What is being bound here, and by what? The target is acyl carrier protein from Mycoplasmopsis, a member of the family that carries growing fatty acid chains, and its sequence reads: MDRNKIKDIVVARLEKISKKKITPESSLEELKIDSLSLAELIYETELEFKIRIEDEALLKIKTVNNVIDTILNAKKN

The binder is a nanobody, a single antibody domain that reaches its target mainly through three loops, CDR1, CDR2 and CDR3. The starting design is: QVQLVESGGGSVQAGGSLRLSCAASGYTDSIYLMAWFRQAPGKGDERVAVIFIERGSTNYADSVKGRFTISQDNAKNTVYLQMNSLKPEDTALYYCASLSGVGPGTFKRNWGQGTQVTVSS

This is the structural model for those sequences.
């Protein structure tokens, strides 16, 4: 999957949730996105990209770039 | 930490029904969603059903839609999978997972050990 395509999808979804302009460097904590919305994003992402995000990767997500890279590195499911 | 224990598996004839349970313990207040997965011999994992605990909203794989129902009993920290009109193709190890919060934007997935479902012709 192309990184730029993944980036566009992730940014669009996070902008809809946060109602803020988002860059790949944006911190999820500073955006104050609620955890339920992020959990739904994770679920929808795994479904759309047919992947399973690694359990340890879920612990390391701090920025939008981390989300993008996590999708790129995830195992196909 | 969250621990998940499945039960209710067994053998049934095609057309039959089973109800699976997934009991959660530990830091259950942090669970955002629970899901049922299945793994058939020689196949990858399939996400069968999901329930978002707070909202109660659900989602199903196309292969089981209309036949399986996920539900919750929050007083018992338990989710159920009601499986009706079972087919031999539903034969699999069924296991549950939770997605729990462990900090802002940080999540942990927990897995159960699974319960076997066998559907014979």
């Amino acid at each position: 999957m192309d990184r730029n395509k993944i980036k566009d999808i992730v940014v669009a979804r996070l902008e809809k949730i946060s109602k803020k302009k988002i860059t790949p460097e944006s911190s999820l904590e500073e955006l104050k996105i609620d955890s339920l919305s992020l959990a739904e994003l994770i679920y929808e992402t795994e479904l759309e990209f047919k992947i399973r995000i690694e359990d340890e990767a879920l612990l390391k997500i701090k920025t939008v770039n981390n989300v993008i890279d996590t999708i790129l590195n995830a195992k196909k499911n | 930490q969250v621990q998940l224990v499945e039960s209710g598996g067994g053998s049934v004839q095609a057309g039959g029904s089973l109800r699976l349970s997934c009991a959660a313990s530990g830091y259950t207040d942090s669970i955002y969603l629970m899901a049922w997965f299945r793994q058939a011999p020689g196949k990858g994992d399939e996400r069968v059903a999901v329930i978002f605990i707070e909202r109660g909203s659900t989602n199903y794989a196309d292969s089981v839609k209309g036949r399986f129902t996920i539900s919750q009993d929050n007083a018992k920290n338990t989710v159920y999978l009601q499986m009706n009109s079972l087919k031999p193709e539903d034969t699999a190890l069924y296991y549950c997972a939770s997605l729990s919060g462990v900090g802002p934007g940080t999540f942990k997935r927990n897995w159960g050990q699974g319960t076997q479902v066998t559907v014979s012709s």

Residues in both chains are numbered simply by their order in these sequences. Nothing here has been measured in a laboratory: a structure prediction model supplies the structures, and its confidence in each interface decides how each effect is called.

How does the starting design sit? It covers a helical face of the target that mixes greasy residues with acidic ones. From CDR3, binder F107 lies against target S35, L38, A39 and I42, while binder R109 forms a salt bridge with target E46. Binder Y32 in CDR1 covers S35, L36 and A39. Binder R55 in CDR2 pairs with E40, and framework residues R47 and D45 form salt bridges with E46 and R52.

The first candidate is G105V. Binder G105, in CDR3, has no side chain to offer and makes only slight contact with target L38, L58 and I61. If this replacement were the only difference from the starting design, would binding remain the same?

No, it is predicted to increase, by a large margin, and G105V becomes the current lead. V105 now rests against L28, E29 and L38. A likely reason is that a small greasy side chain covers a surface that glycine leaves open.

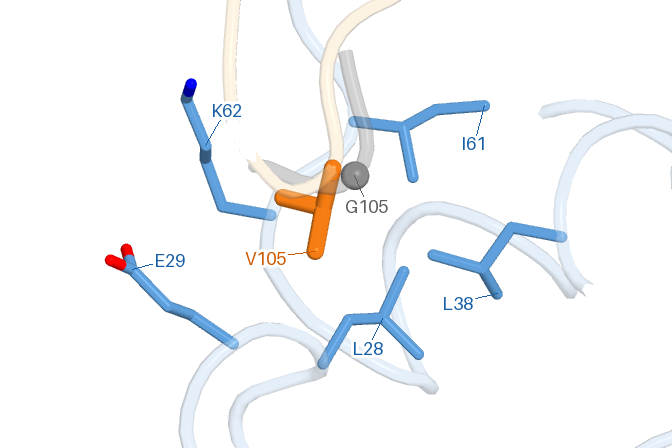
G105V in close-up, with the old side chain in gray, the new one in orange and target residues L28, E29, L38, I61 and K62 in blue. Dashes in these pictures mark polar contacts in a single prediction; the description keeps to bonds found in a majority of the models.

Next comes R109Y. In the current lead, binder R109 in CDR3 forms salt bridges with target E46 and D55, hydrogen-bonds to the backbone of I53 and lies against L58, although it also sits near the like-charged R52. Does the R109Y variant bind the target more tightly than the current lead?

No; binding is predicted to be far weaker, and the lead stays. The model finds no placement it trusts, so there are no new contacts to read. Tyrosine has no positive charge to pair with the two acids, which probably matters here.

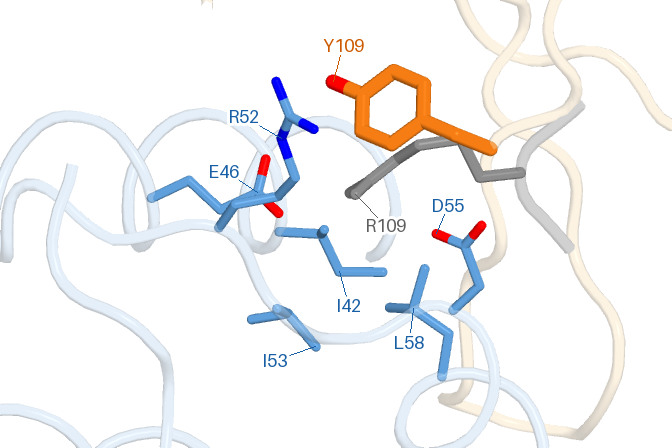
R109Y laid onto the earlier design's pose, with target residues I42, E46, R52, I53, D55 and L58.

What change in predicted affinity results from L99D/R109S? Binder L99, also in CDR3, lies against target A39 and I42, and R109 holds the polar contacts just described.

Predicted affinity falls sharply, and the lead is unchanged. Again the model commits to no reliable pose. One replacement puts a negative charge where a greasy side chain met greasy residues, and the other removes a positive charge facing acids. Either could plausibly hurt, and the pair cannot separate them.

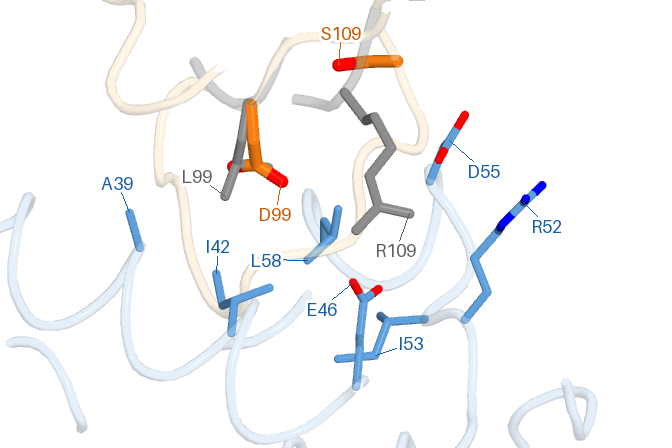
L99D and R109S laid onto the earlier design's pose, with target residues A39, I42, E46, R52, I53, D55 and L58.

The next candidate is P104Y. Binder P104, beside V105 in CDR3, touches target E29, and its backbone hydrogen-bonds to S35. If this were the only change to the current lead, would binding hold?

No, it is predicted to decrease greatly, so P104 remains. Y104 still touches E29, but the backbone hydrogen bond to S35 is gone and neighboring V105 loses its own contact with E29. The bulkier side chain may disturb this stretch of the loop.

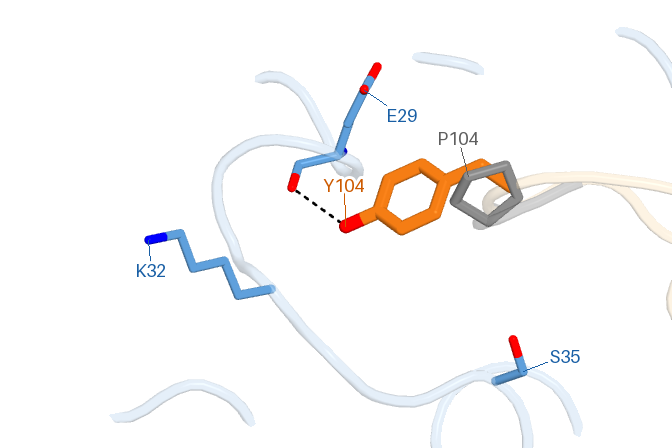
P104Y in close-up, with target residues E29, K32 and S35.

Now take Y32V/R109I. Binder Y32, in CDR1, covers target S35, L36 and A39, while R109 pairs with E46 and D55. Is this variant predicted to be the tighter binder?

No; predicted binding is much weaker, and the lead stands. No dependable pose emerges. Isoleucine cannot replace arginine's charge, and valine is smaller than tyrosine, so both changes may contribute, in unknown shares.

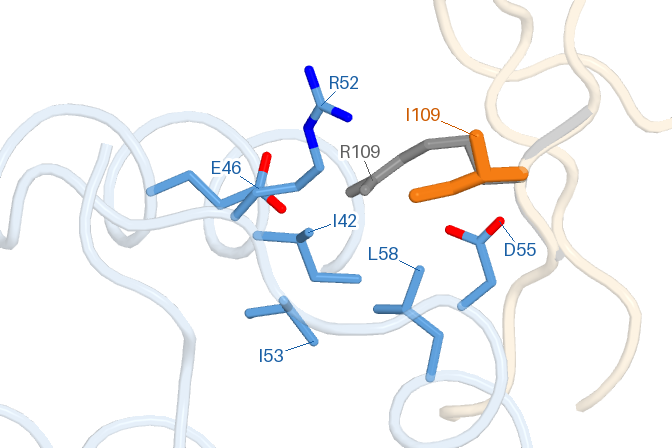
R109I, from the Y32V/R109I candidate, laid onto the earlier design's pose, with target residues I42, E46, R52, I53, D55 and L58.

What happens to predicted affinity with Y32V/V105G? Y32 has the contacts just given, and V105 touches target L28, E29 and L38. The second replacement restores the starting design's glycine.

Predicted affinity falls by a large amount, and neither replacement is kept. This candidate is the starting design plus Y32V, yet the starting design had a readable interface and this one does not. That hints that valine at 32 does harm of its own, perhaps because it is smaller and not aromatic.

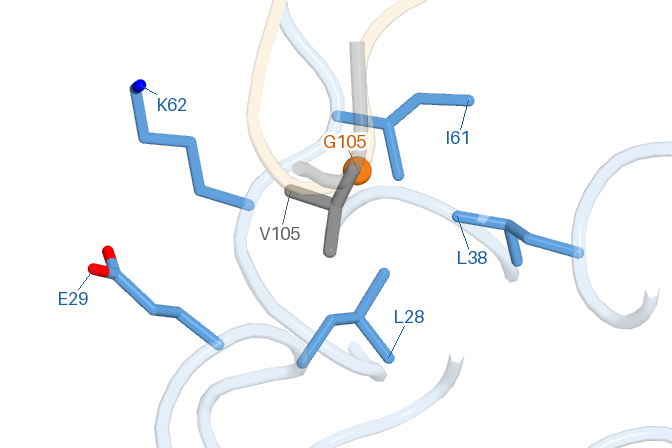
V105G, from the Y32V/V105G candidate, with target residues L28, E29, L38, I61 and K62.

Consider F52K/K108V. Binder F52, in CDR2, lies against target E40 and Y43, and K108, in CDR3, against L59. Would these two replacements leave binding as it is?

Yes, it is predicted to remain about the same, and the current lead is kept without them. K52 still touches E40 and Y43 and adds a salt bridge with E44, while V108 makes only slight contact with L59. Nearby, L33 gains contact with Y43 and N59 loses it. The new charge pair may offset the losses, though the two replacements were not tried apart.

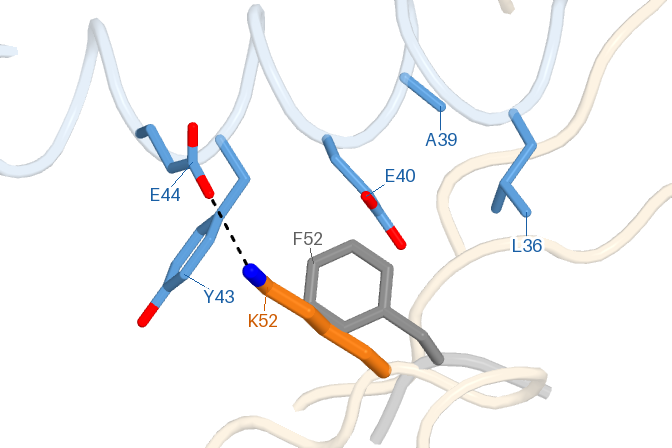
F52K, from the F52K/K108V candidate, with target residues L36, A39, E40, Y43 and E44.

Does L33R bind the target more tightly than the current lead? Binder L33 is a CDR1 residue making light contact with target A39 and Y43.

No; predicted binding is far weaker, and L33 stays. The model has no trustworthy pose to show. A long, charged side chain probably suits this spot poorly, where a greasy one sat beside alanine and tyrosine.

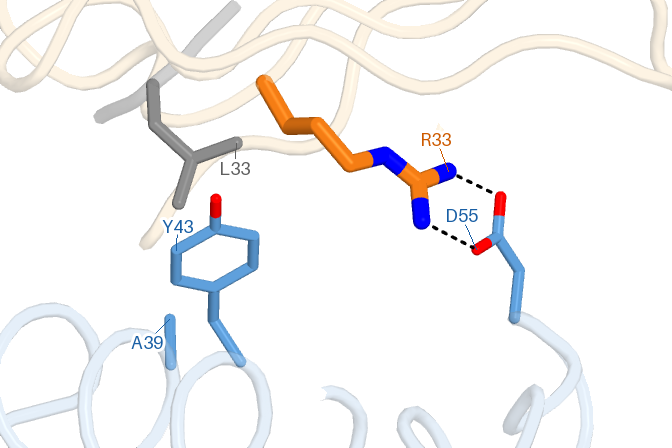
L33R in close-up, with target residues A39, Y43 and D55.

Y32H/R55H changes CDR1 and CDR2 together. Y32 lies over target S35, L36 and A39; R55 touches L36 and E40 and forms a salt bridge with E40. How does predicted affinity respond?

Predicted affinity rises, plainly though not dramatically, and both replacements enter the current lead. H32 keeps all three of tyrosine's contacts and adds a hydrogen bond to S35. H55 exchanges the salt bridge for a hydrogen bond to E40 and gives up L36. The polar gain at 32 may help, but the pair shares the credit.

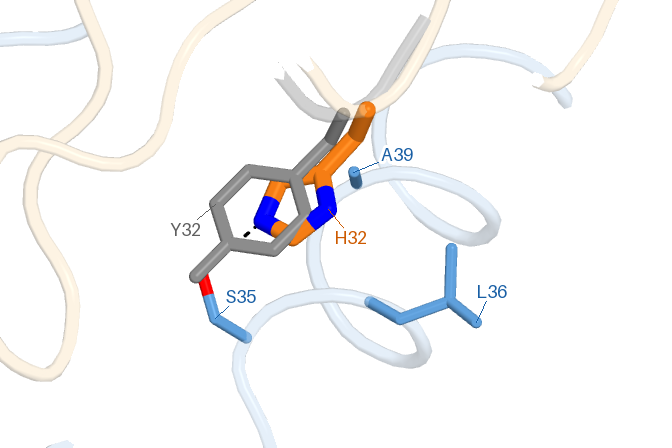
Y32H, from the Y32H/R55H candidate, with target residues S35, L36 and A39.

With H32 and H55 in place, F107L is next. Binder F107, in CDR3, lies against target S35, L38, A39 and I42, and its backbone hydrogen-bonds with that of L58. If only this residue changed, would binding stay the same?

No, it is predicted to decrease, a plain loss, and F107 is retained. L107 touches the same four residues, but the backbone hydrogen bond with L58 disappears, L99 loses I42 and V105 loses L38. Some new hydrogen bonds form elsewhere without making up for it. Leucine's smaller, non-aromatic side chain probably fills the site less well.

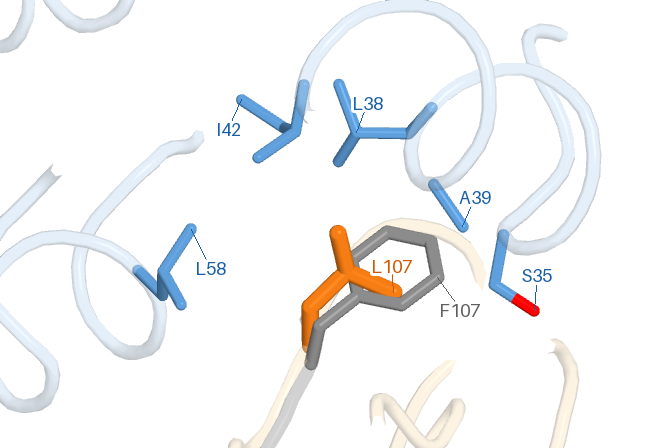
F107L in close-up, with target residues S35, L38, A39, I42 and L58.

Is V50L a tighter binder than the current lead? Binder V50, in CDR2, rests against target Y43.

No; binding is predicted to be far weaker, so V50 stays. L50 touches Y43 just as valine did, so the contacts do not explain the size of the drop. The extra bulk may simply fit badly.

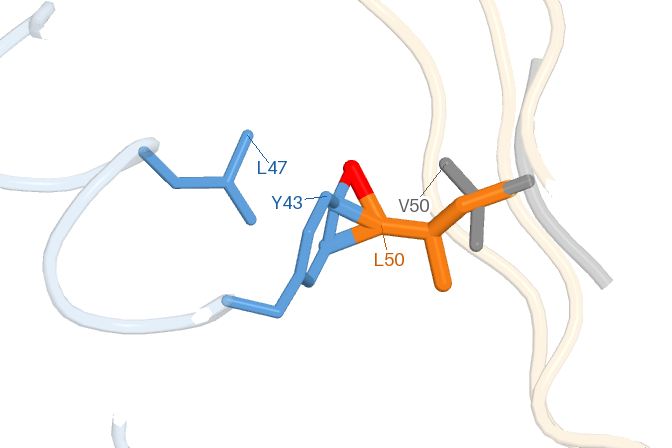
V50L in close-up, with target residues Y43 and L47.

What does R109L do to predicted affinity? R109 still bridges target E46 and D55, hydrogen-bonds to the backbone of I53 and touches D55 and L58.

Predicted affinity drops a long way, and the arginine is kept. L109 lies against D55, E56 and L59, so contact remains but both salt bridges are gone. Binder D45 also loses its salt bridge with R52. An uncharged side chain among acids is the likely problem.

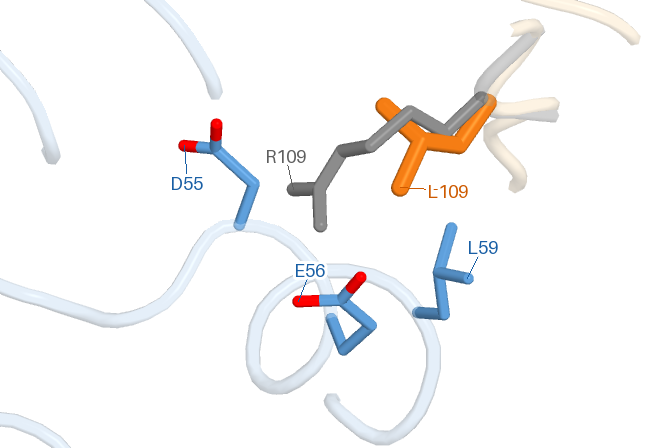
R109L, with the old binder laid onto the new pose, and target residues D55, E56 and L59.

The next pair is H32R/L99I. H32 hydrogen-bonds to target S35 and covers S35, L36 and A39; L99 lies against A39 and I42. Would binding be unaffected?

No, it is predicted to decrease greatly, and the lead holds. R32 reproduces every contact of H32, whereas I99 makes only slight contact with A39 and I42, and F107 loses its backbone hydrogen bond with L58. The weaker greasy contact at 99 may be part of the cause, but the replacements were not separated.

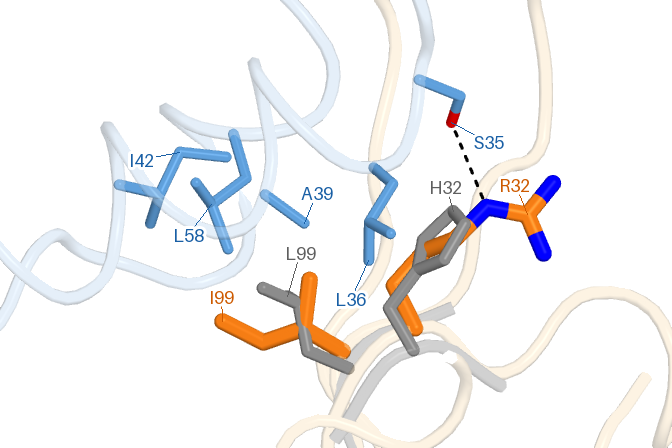
H32R and L99I in close-up, with target residues S35, L36, A39, I42 and L58.

Does P104W/F107Y improve on the current lead? P104 touches target E29, and F107 covers S35, L38, A39 and I42 while its backbone bonds with L58.

No; predicted binding is much weaker, and both original residues stay. W104 still touches E29. Y107 gains a hydrogen bond to the backbone of S35 but no longer lies against S35's side chain, and the backbone bond with L58 is lost. V105 also lets go of L38. The added bulk and polarity may upset the loop, with the blame undivided.

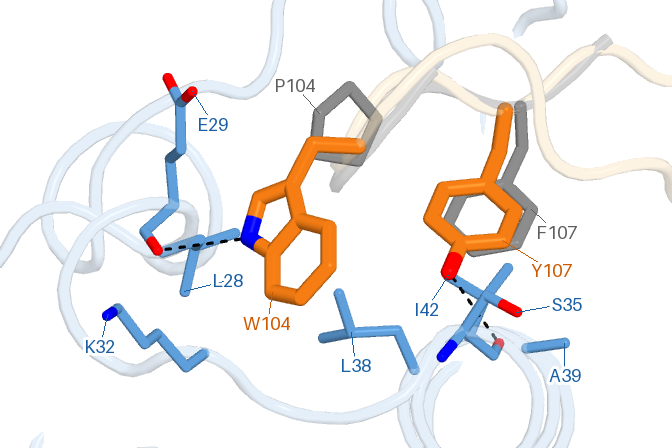
P104W and F107Y in close-up, with target residues L28, E29, K32, S35, L38, A39 and I42.

How does predicted affinity change with H55K/T106Y? H55, in CDR2, hydrogen-bonds to target E40, and T106, in CDR3, touches L59.

Predicted affinity falls far, and neither replacement is adopted. Yet K55 forms a salt bridge with E40, and Y106 touches both L59 and K62. On paper the contacts look richer, so they do not explain the result.

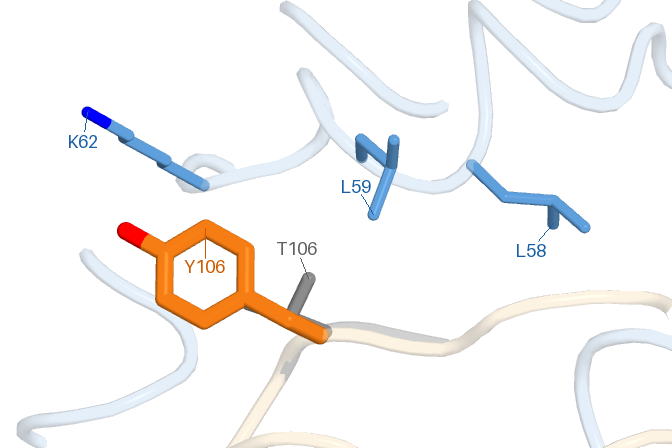
T106Y, from the H55K/T106Y candidate, with target residues L58, L59 and K62.

If V105F were the only difference from the current lead, would binding remain the same? V105 lies against target L28, E29 and L38.

No, it is predicted to decrease by a large margin, and valine stays. F105 keeps L28 and E29 but loses L38, and P104 loses E29. Phenylalanine is probably too large here.

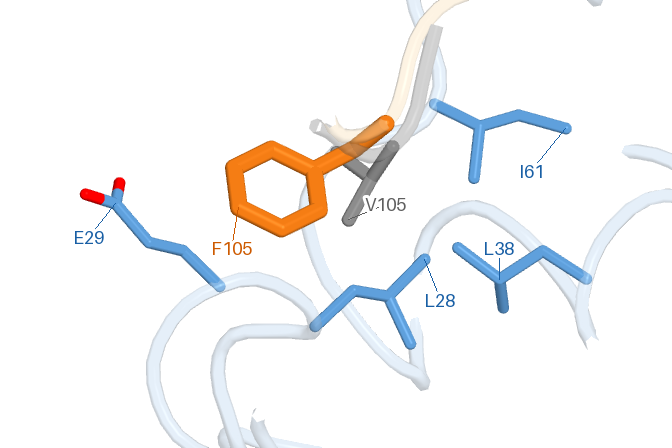
V105F in close-up, with target residues L28, E29, L38 and I61.

Which design leads at the end? It is the starting design with Y32H, R55H and G105V, predicted to be far better than the start: QVQLVESGGGSVQAGGSLRLSCAASGYTDSIHLMAWFRQAPGKGDERVAVIFIEHGSTNYADSVKGRFTISQDNAKNTVYLQMNSLKPEDTALYYCASLSGVGPVTFKRNWGQGTQVTVSS

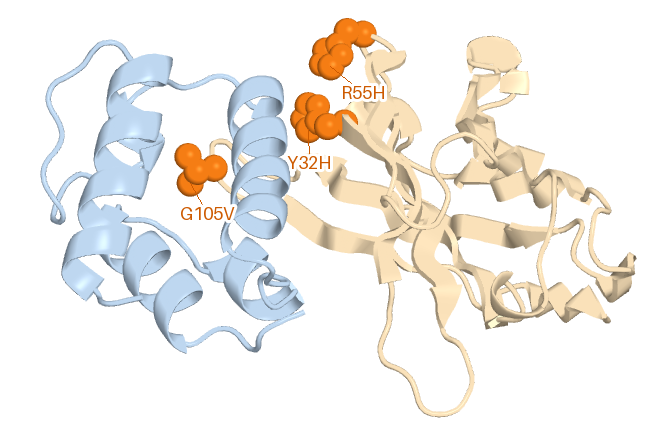
The whole final complex, with the target in pale blue, the binder in pale orange and the side chains that differ from the start as orange spheres.

What, then, does this target want from a binder? The predictions favor a positive charge at 109, facing E46 and D55: every uncharged replacement tried there did badly, two of them as single changes. They favor a large aromatic at 107 against S35, L38, A39 and I42, with phenylalanine ahead of leucine; tyrosine was tried only alongside P104W. At 105 they favor a mid-sized greasy side chain, since glycine is too little and phenylalanine apparently too much.

Compact residues also look best at 50 and 104, where V50L and P104Y each cost a great deal. Position 33 does not welcome arginine, and 99 probably wants its leucine, though its replacements were only tested in pairs. Histidine at 32 and 55 works as a pair, offering hydrogen bonds to S35 and E40. Position 52 seems tolerant, as lysine there, together with K108V, changed little.

What is best avoided is losing the charge at 109, adding bulk at 50, 104 or 105, and trusting a new contact by itself: several candidates kept or gained contacts and were still predicted to bind worse.